# Designing a nanobody against a HicA family toxin

A phenylalanine on a target strand offers a binder both an aromatic ring to lean on and a backbone to hydrogen-bond with, close to a helix rich in arginine. The target is a HicA family toxin from a type II toxin-antitoxin system of Pseudomonadota.

Target sequence: MNGREFVRRARGYAKRTSQAFSFDARRGKGSHGVLYLGDRRTVVQHGELKPGTLRNMLRQLEIPKEDF

Starting nanobody, 119 residues: QVQLVESGGGLVQAGGSLRLSCTASGRTSDFDQTAWFRQAPGKEREFLATVDFAGNKKYYMDSVKGRFTISRDKGKNTVYLQMDSLKPEDTAVYYCTAQNEEDPFEHYWGQGTQVTVSS

Folding the sequences together gives this model.
Amino acid sequence: MNGREFVRRARGYAKRTSQAFSFDARRGKGSHGVLYLGDRRTVVQHGELKPGTLRNMLRQLEIPKEDF
Amino acid sequence: QVQLVESGGGLVQAGGSLRLSCTASGRTSDFDQTAWFRQAPGKEREFLATVDFAGNKKYYMDSVKGRFTISRDKGKNTVYLQMDSLKPEDTAVYYCTAQNEEDPFEHYWGQGTQVTVSS
Repeated sequence: MNGREFVRRARGYAKRTSQAFSFDARRGKGSHGVLYLGDRRTVVQHGELKPGTLRNMLRQLEIPKEDF
Repeated sequence: QVQLVESGGGLVQAGGSLRLSCTASGRTSDFDQTAWFRQAPGKEREFLATVDFAGNKKYYMDSVKGRFTISRDKGKNTVYLQMDSLKPEDTAVYYCTAQNEEDPFEHYWGQGTQVTVSS
């Protein structure tokens, strides 16, 4: 999955769990952004996410894999 | 496209209060994902506060927690930032945001509203 799909899924999770959500897309080198879910955050790269990166992002946001 | 207009900024003494408004027009579905940011001269944009889609859950960065209150009026496509106990460090241009619903890396920002806090 790529960064856009990750952000869309995380927004859906925030909506289902009634958590505040924001994404700050940052231009420049390596096109990325910072995703805020409640008081948690993770960096999201624009391109394809490696499985290990994806797992770490879900852990940082405290999103259960089965709910994503 | 969504268009955003921030207002309510101004000059205020330390300890004072201001209420900022951000009103969306055009493609207002892009405004469902919104937050307040600020940027002081020579600094990176700083995330401040966000509110959930229903307007019920609110989250704040530690630098403004307890002093700032975010709220949403869904019927008017408007989000507010009530700023109390203002400090000189709060001096910045304040922005609200919207994002393209299908591509969250496509951001929309208003022109911003200047807040200046004198000691």

All structures and outcomes here are computed predictions, plausible but not verified by measurement. Numbering runs sequentially along each chain, without an antibody scheme. Each mutant is compared with the baseline, the best design so far, and its mutations carry forward only if it comes out ahead.

## 1. F105W and H107T

With F105W and H107T in CDR3, predicted binding is improved. Tryptophan keeps most of the phenylalanine's contacts, including target F23, and adds V7, V44, Q45 and a backbone hydrogen bond to R27. Threonine gives up histidine's bonds to the target backbone at F23 and A25. The larger ring plausibly fills the site better, though neither mutation is tested alone. Both enter the baseline.

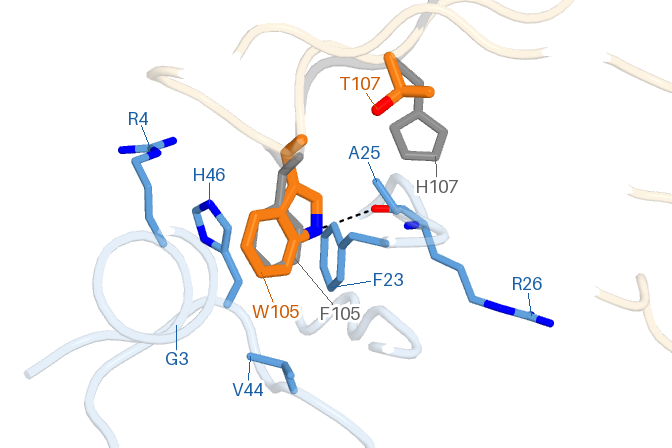
F105W and H107T near target F23, A25 and V44, with old side chains gray, new ones orange and target residues blue. Throughout, dashed lines are the polar contacts of just the one model drawn; the discussion ignores those that don't recur across predictions.

## 2. E101W and W105D

The CDR3 pair E101W and W105D gives far lower predicted affinity. The model cannot place this mutant reliably, so its contacts are unknown. A likely cause is putting a small, charged side chain against target V7 and F23, but E101W may contribute.

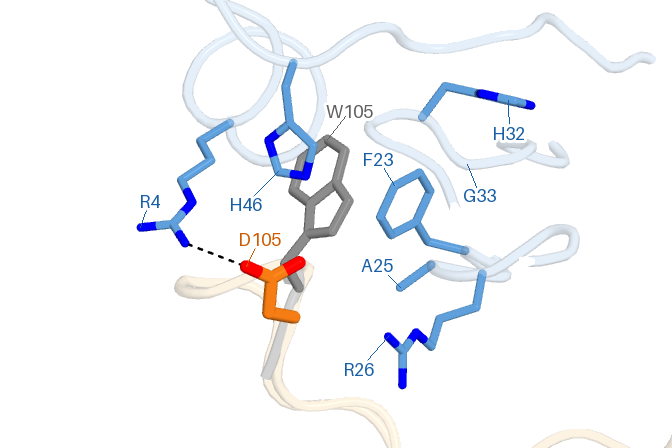
W105D with target R4, F23 and H46.

## 3. D32V and T50Y

Combining D32V in CDR1 with T50Y in CDR2 reduces predicted binding. Tyrosine lies across target A20, F21 and S22 but lacks threonine's hydrogen bond to the F21 backbone. Valine removes a negative charge near target R11. Either loss could matter.

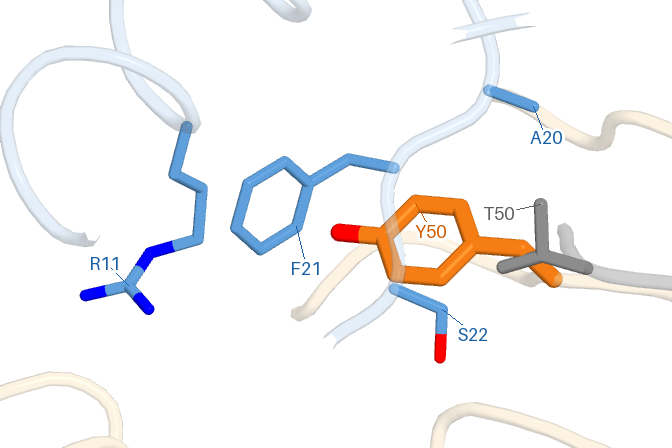
T50Y beside target A20, F21 and S22.

## 4. D103Y

D103Y, in CDR3, comes out behind in the prediction. Aspartate forms a salt bridge with target R4, which tyrosine only grazes, and binder T50 also loses its contacts. Charge pairing seems more useful here than aromatic surface.

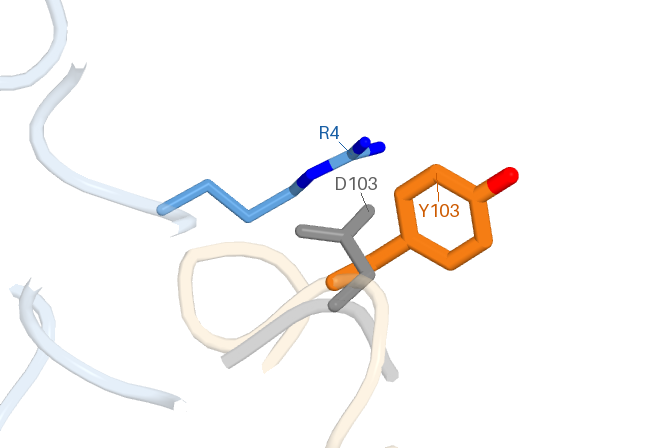
D103Y beside target R4.

## 5. D103E and P104Y

Predicted affinity is lower with D103E and P104Y in CDR3. Glutamate preserves the salt bridge to target R4. Tyrosine keeps target V7, trades F23 for R11 and F21, and hydrogen-bonds to R11. These reasonable contacts do not explain the decline.

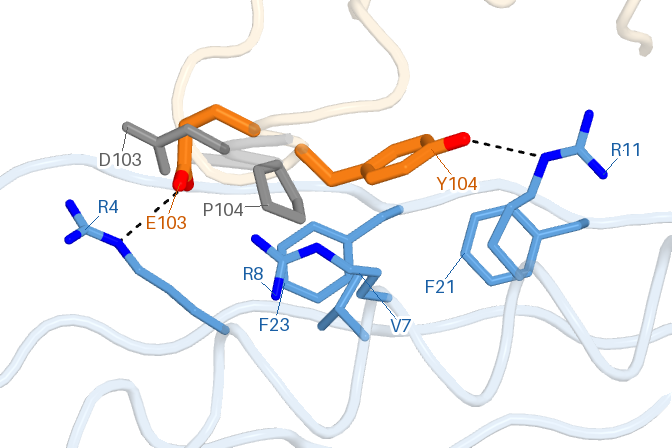
D103E and P104Y among target R4, V7, R11 and F21.

## 6. Y59K and E101D

Y59K in CDR2, together with E101D, reduces predicted binding. Lysine shifts toward target S18 and Q19, leaving the G38 and D39 contacts that tyrosine makes. Aspartate gains a salt bridge to target R11, while binder T50 and Q99 lose strand contacts. The new charge pair apparently cannot offset the losses.

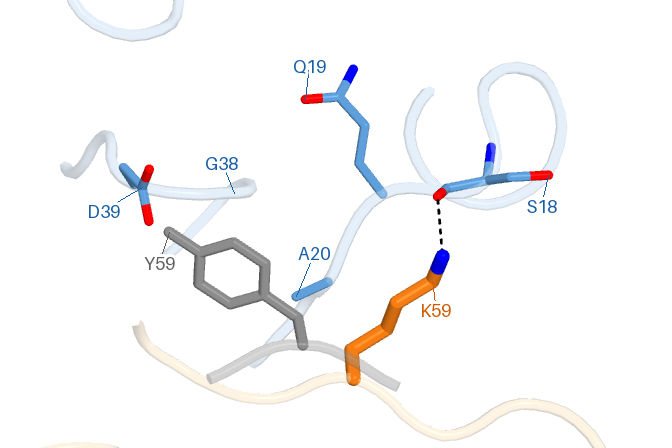
Y59K with target S18, Q19, A20, G38 and D39.

## 7. D32S

On its own, D32S lowers predicted affinity. Aspartate only brushes target R11, and serine only brushes K15, so direct contacts explain little. The negative charge may attract this basic helix from a distance, or aspartate may help shape CDR1.

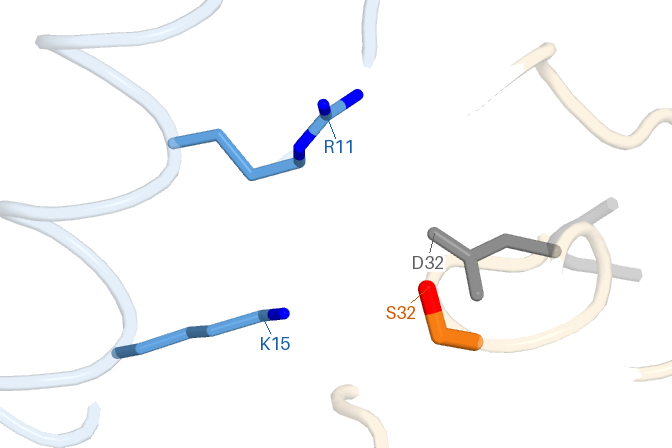
D32S near target R11 and K15.

## 8. E101N and T107Y

The mutant carrying E101N and T107Y falls behind in the prediction. Both old residues make only marginal contact, whereas asparagine makes a backbone hydrogen bond to target R11 and tyrosine rests on A25. These gains leave the result unexplained, although losing a negative charge near the helix is a possible cost.

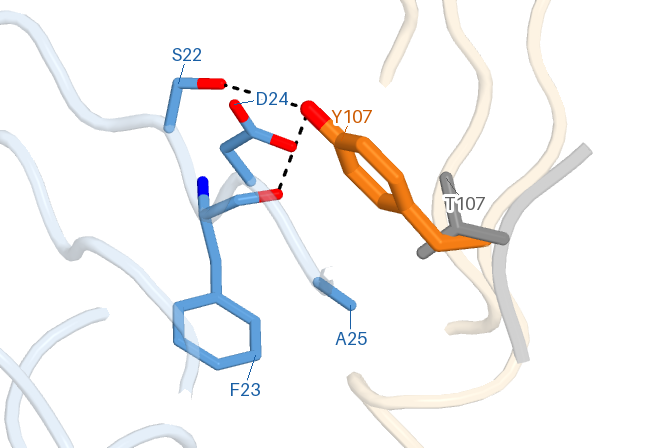
T107Y beside target F23, D24 and A25.

## 9. D32L and W105L

Predicted binding is reduced by D32L with W105L. Leucine at 105 retains target R4, V7 and F23 but loses tryptophan's wider reach, including V44, Q45 and H46. Binder D103 also loses its salt bridge. The site is probably underfilled, though removing D32 may share the blame.

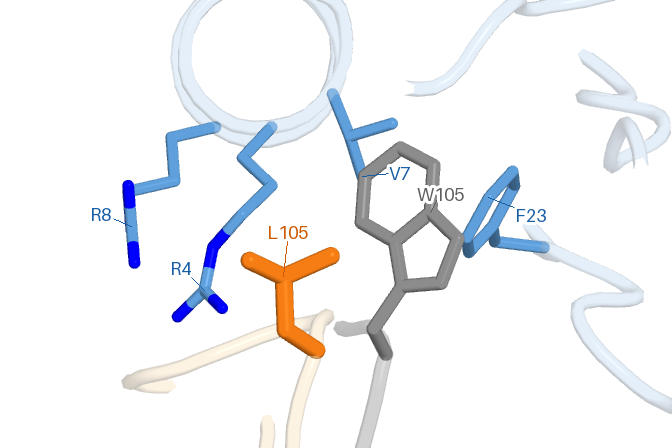
W105L with target R4, V7 and F23, the old binder superimposed on the new pose.

## 10. E102M

E102M, in CDR3, leaves predicted binding essentially unchanged. Glutamate skims target R4 and R8, while methionine lies against R8 and makes a backbone hydrogen bond to it. Closer contact may balance the lost charge. The baseline keeps E102.

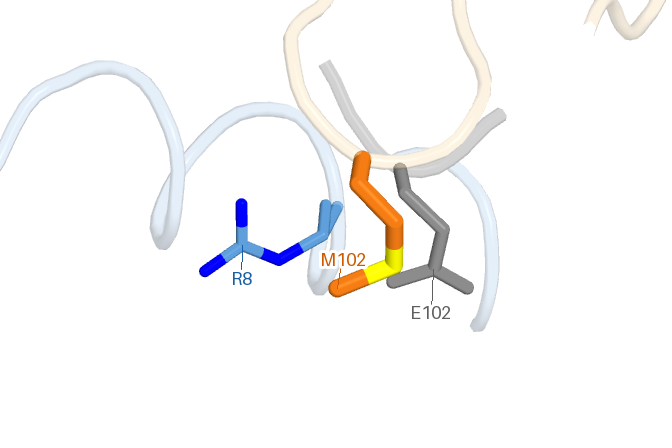
E102M beside target R8.

## 11. D30G and E106I

D30G in CDR1 and E106I in CDR3 come out ahead in the prediction. Their own contacts do not say why: before and after, position 30 has no lasting contact and 106 hardly reaches target R27. Elsewhere, binder F37, Q99 and N100 gain contacts with target Y36, F21 and R11, respectively, while F47, T50 and P104 lose some. The loops may be settling differently. Both mutations join the baseline.

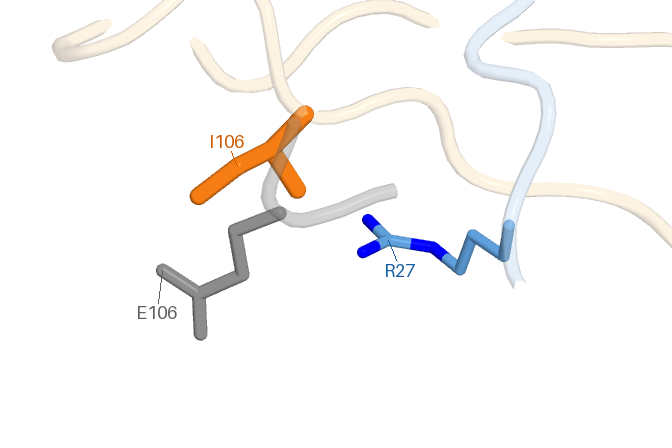
E106I near target R27.

## 12. I106L

With I106L, predicted affinity is lower than for the new baseline. The faint contact with target R27 disappears, and binder N100 and P104 release R11, although W105 gains packing. Isoleucine branches closer to the backbone than leucine does, so it may better support this CDR3 conformation.

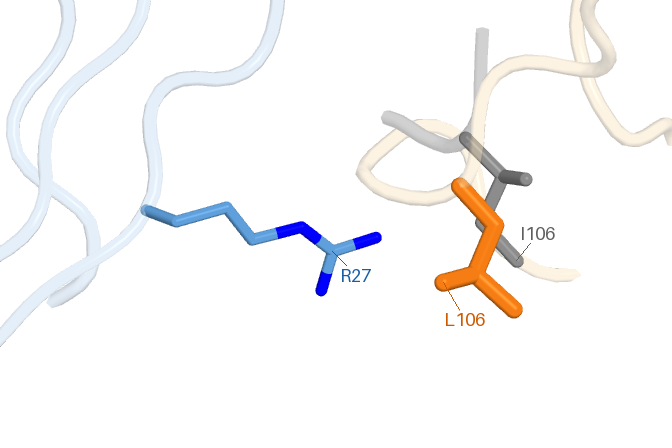
I106L near target R27.

## 13. D32P

D32P reduces predicted binding. Aspartate's glancing contact with target K15 is lost, and proline finds no stable partner. As with serine, the cost may lie in lost charge or altered loop shape.

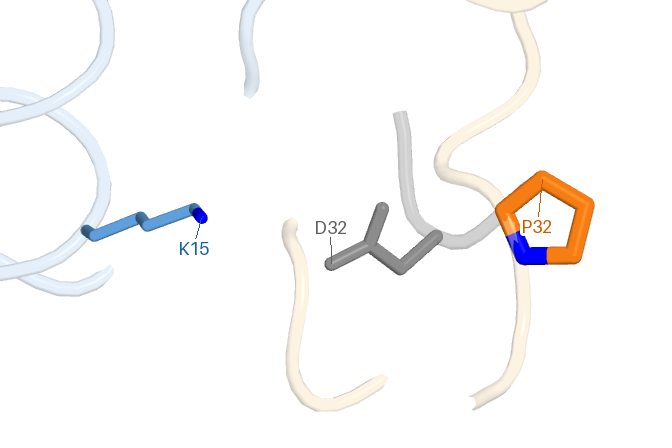
D32P near target K15.

## 14. Q99Y and T107I

Together, Q99Y and T107I in CDR3 come out far behind in the prediction. Tyrosine extends from target F21 to S22 and F23, hydrogen-bonding to both. Isoleucine covers target F23 through A25 but loses threonine's bond to the F23 backbone. The contacts hardly explain so large a drop, though bulkier residues may crowd the strand.

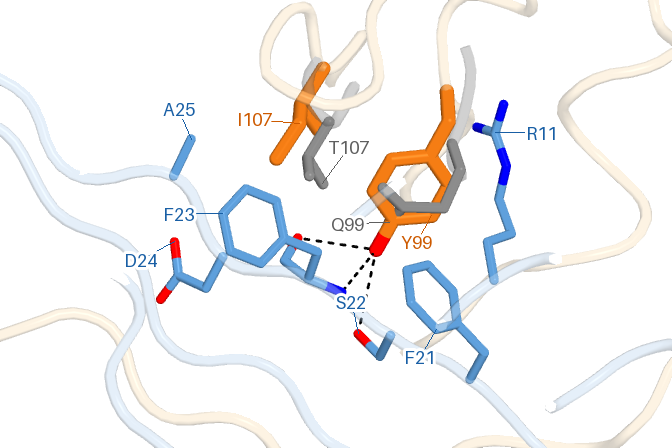
Q99Y and T107I along target F21 through A25.

## 15. D32N and Y59H

Predicted binding is greatly reduced with D32N and Y59H. Histidine keeps target A20 but loses G38 and D39. Asparagine stays at the fringe of target R11 and K15, without aspartate's charge. Two conservative-looking mutations may be adding their costs.

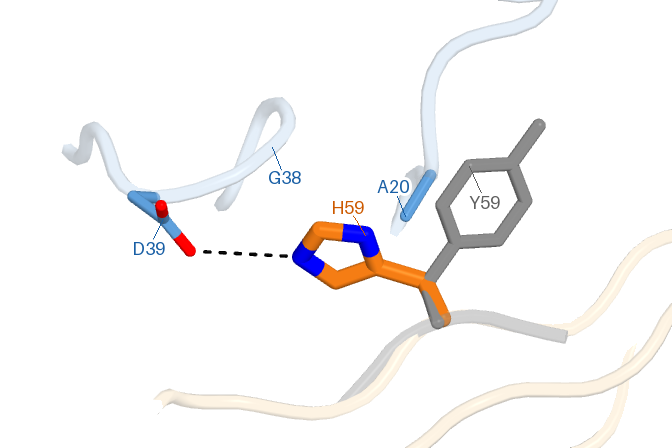
Y59H with target A20, G38 and D39, the old binder superimposed on the new pose.

## 16. Y59T

Y59T alone gives lower predicted affinity. Threonine touches target G38 but no longer A20 or D39. This isolates position 59 and suggests that tyrosine's value lies in spanning both target loops.

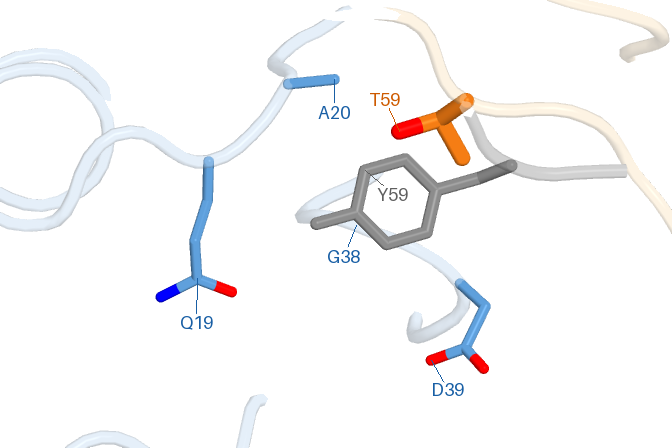
Y59T with target A20, G38 and D39.

## 17. P104L

P104L improves predicted binding. Leucine keeps proline's contacts with target V7, R8 and R11 and gives up F21. Binder F53 now meets F21, while target R11 exchanges its bond to N100 for a hydrogen bond with Q33 and a salt bridge with E101. Releasing proline's backbone constraint may allow a better fit against the helix. The mutation is kept.

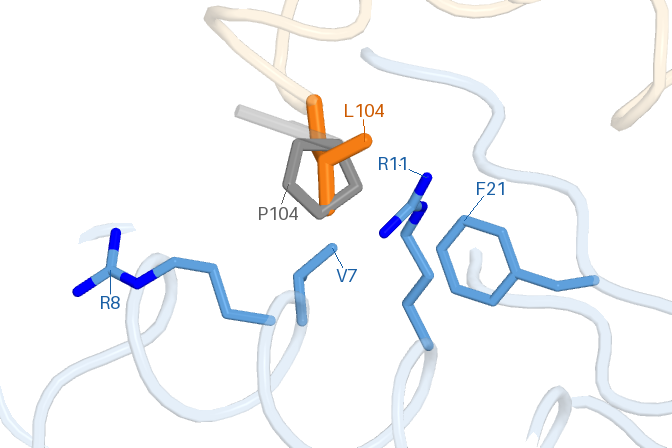
P104L among target V7, R8, R11 and F21.

## What this target wants from a binder

The best design combines D30G, P104L, F105W, E106I and H107T, and its predicted affinity is far higher than that of the starting nanobody.

Final sequence: QVQLVESGGGLVQAGGSLRLSCTASGRTSGFDQTAWFRQAPGKEREFLATVDFAGNKKYYMDSVKGRFTISRDKGKNTVYLQMDSLKPEDTAVYYCTAQNEEDLWITYWGQGTQVTVSS

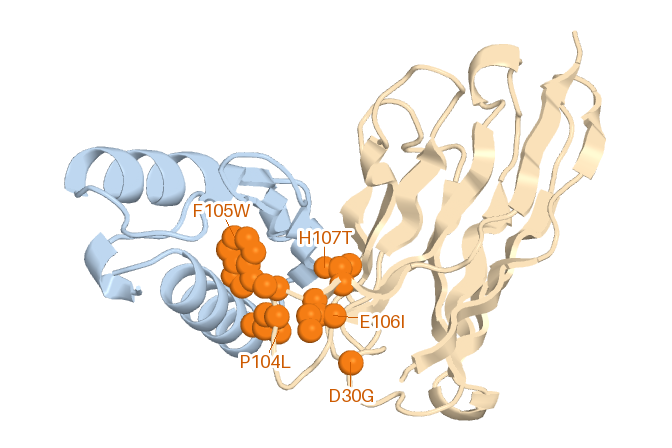
The final complex, with the target pale blue, the binder pale orange and side chains that differ from the start as orange spheres.

The predictions favor a hydrophobic center in CDR3: tryptophan at 105, reaching from target V7 and F23 to V44 and H46, and leucine at 104 against the helix. Around it, they favor acidic residues facing the target's basic ones, with binder D103 paired to R4, E101 paired to R11, and D32 retained despite its scant contact.

In the final model, binder Q99 and T107 hydrogen-bond to the target backbone around F23, and Y59 spans target A20, G38 and D39. Framework F37 and F47 meet target Y36, and R45 pairs with target D24. Isoleucine is preferred to leucine at 106, probably for indirect reasons.

The predictions argue against replacing D32 or Y59 and against trading the charge at 103 for a ring. Shrinking W105 and enlarging 99 or 107 also look unfavorable, though that evidence comes only from paired mutations. Extra contacts alone are no assurance of higher predicted affinity.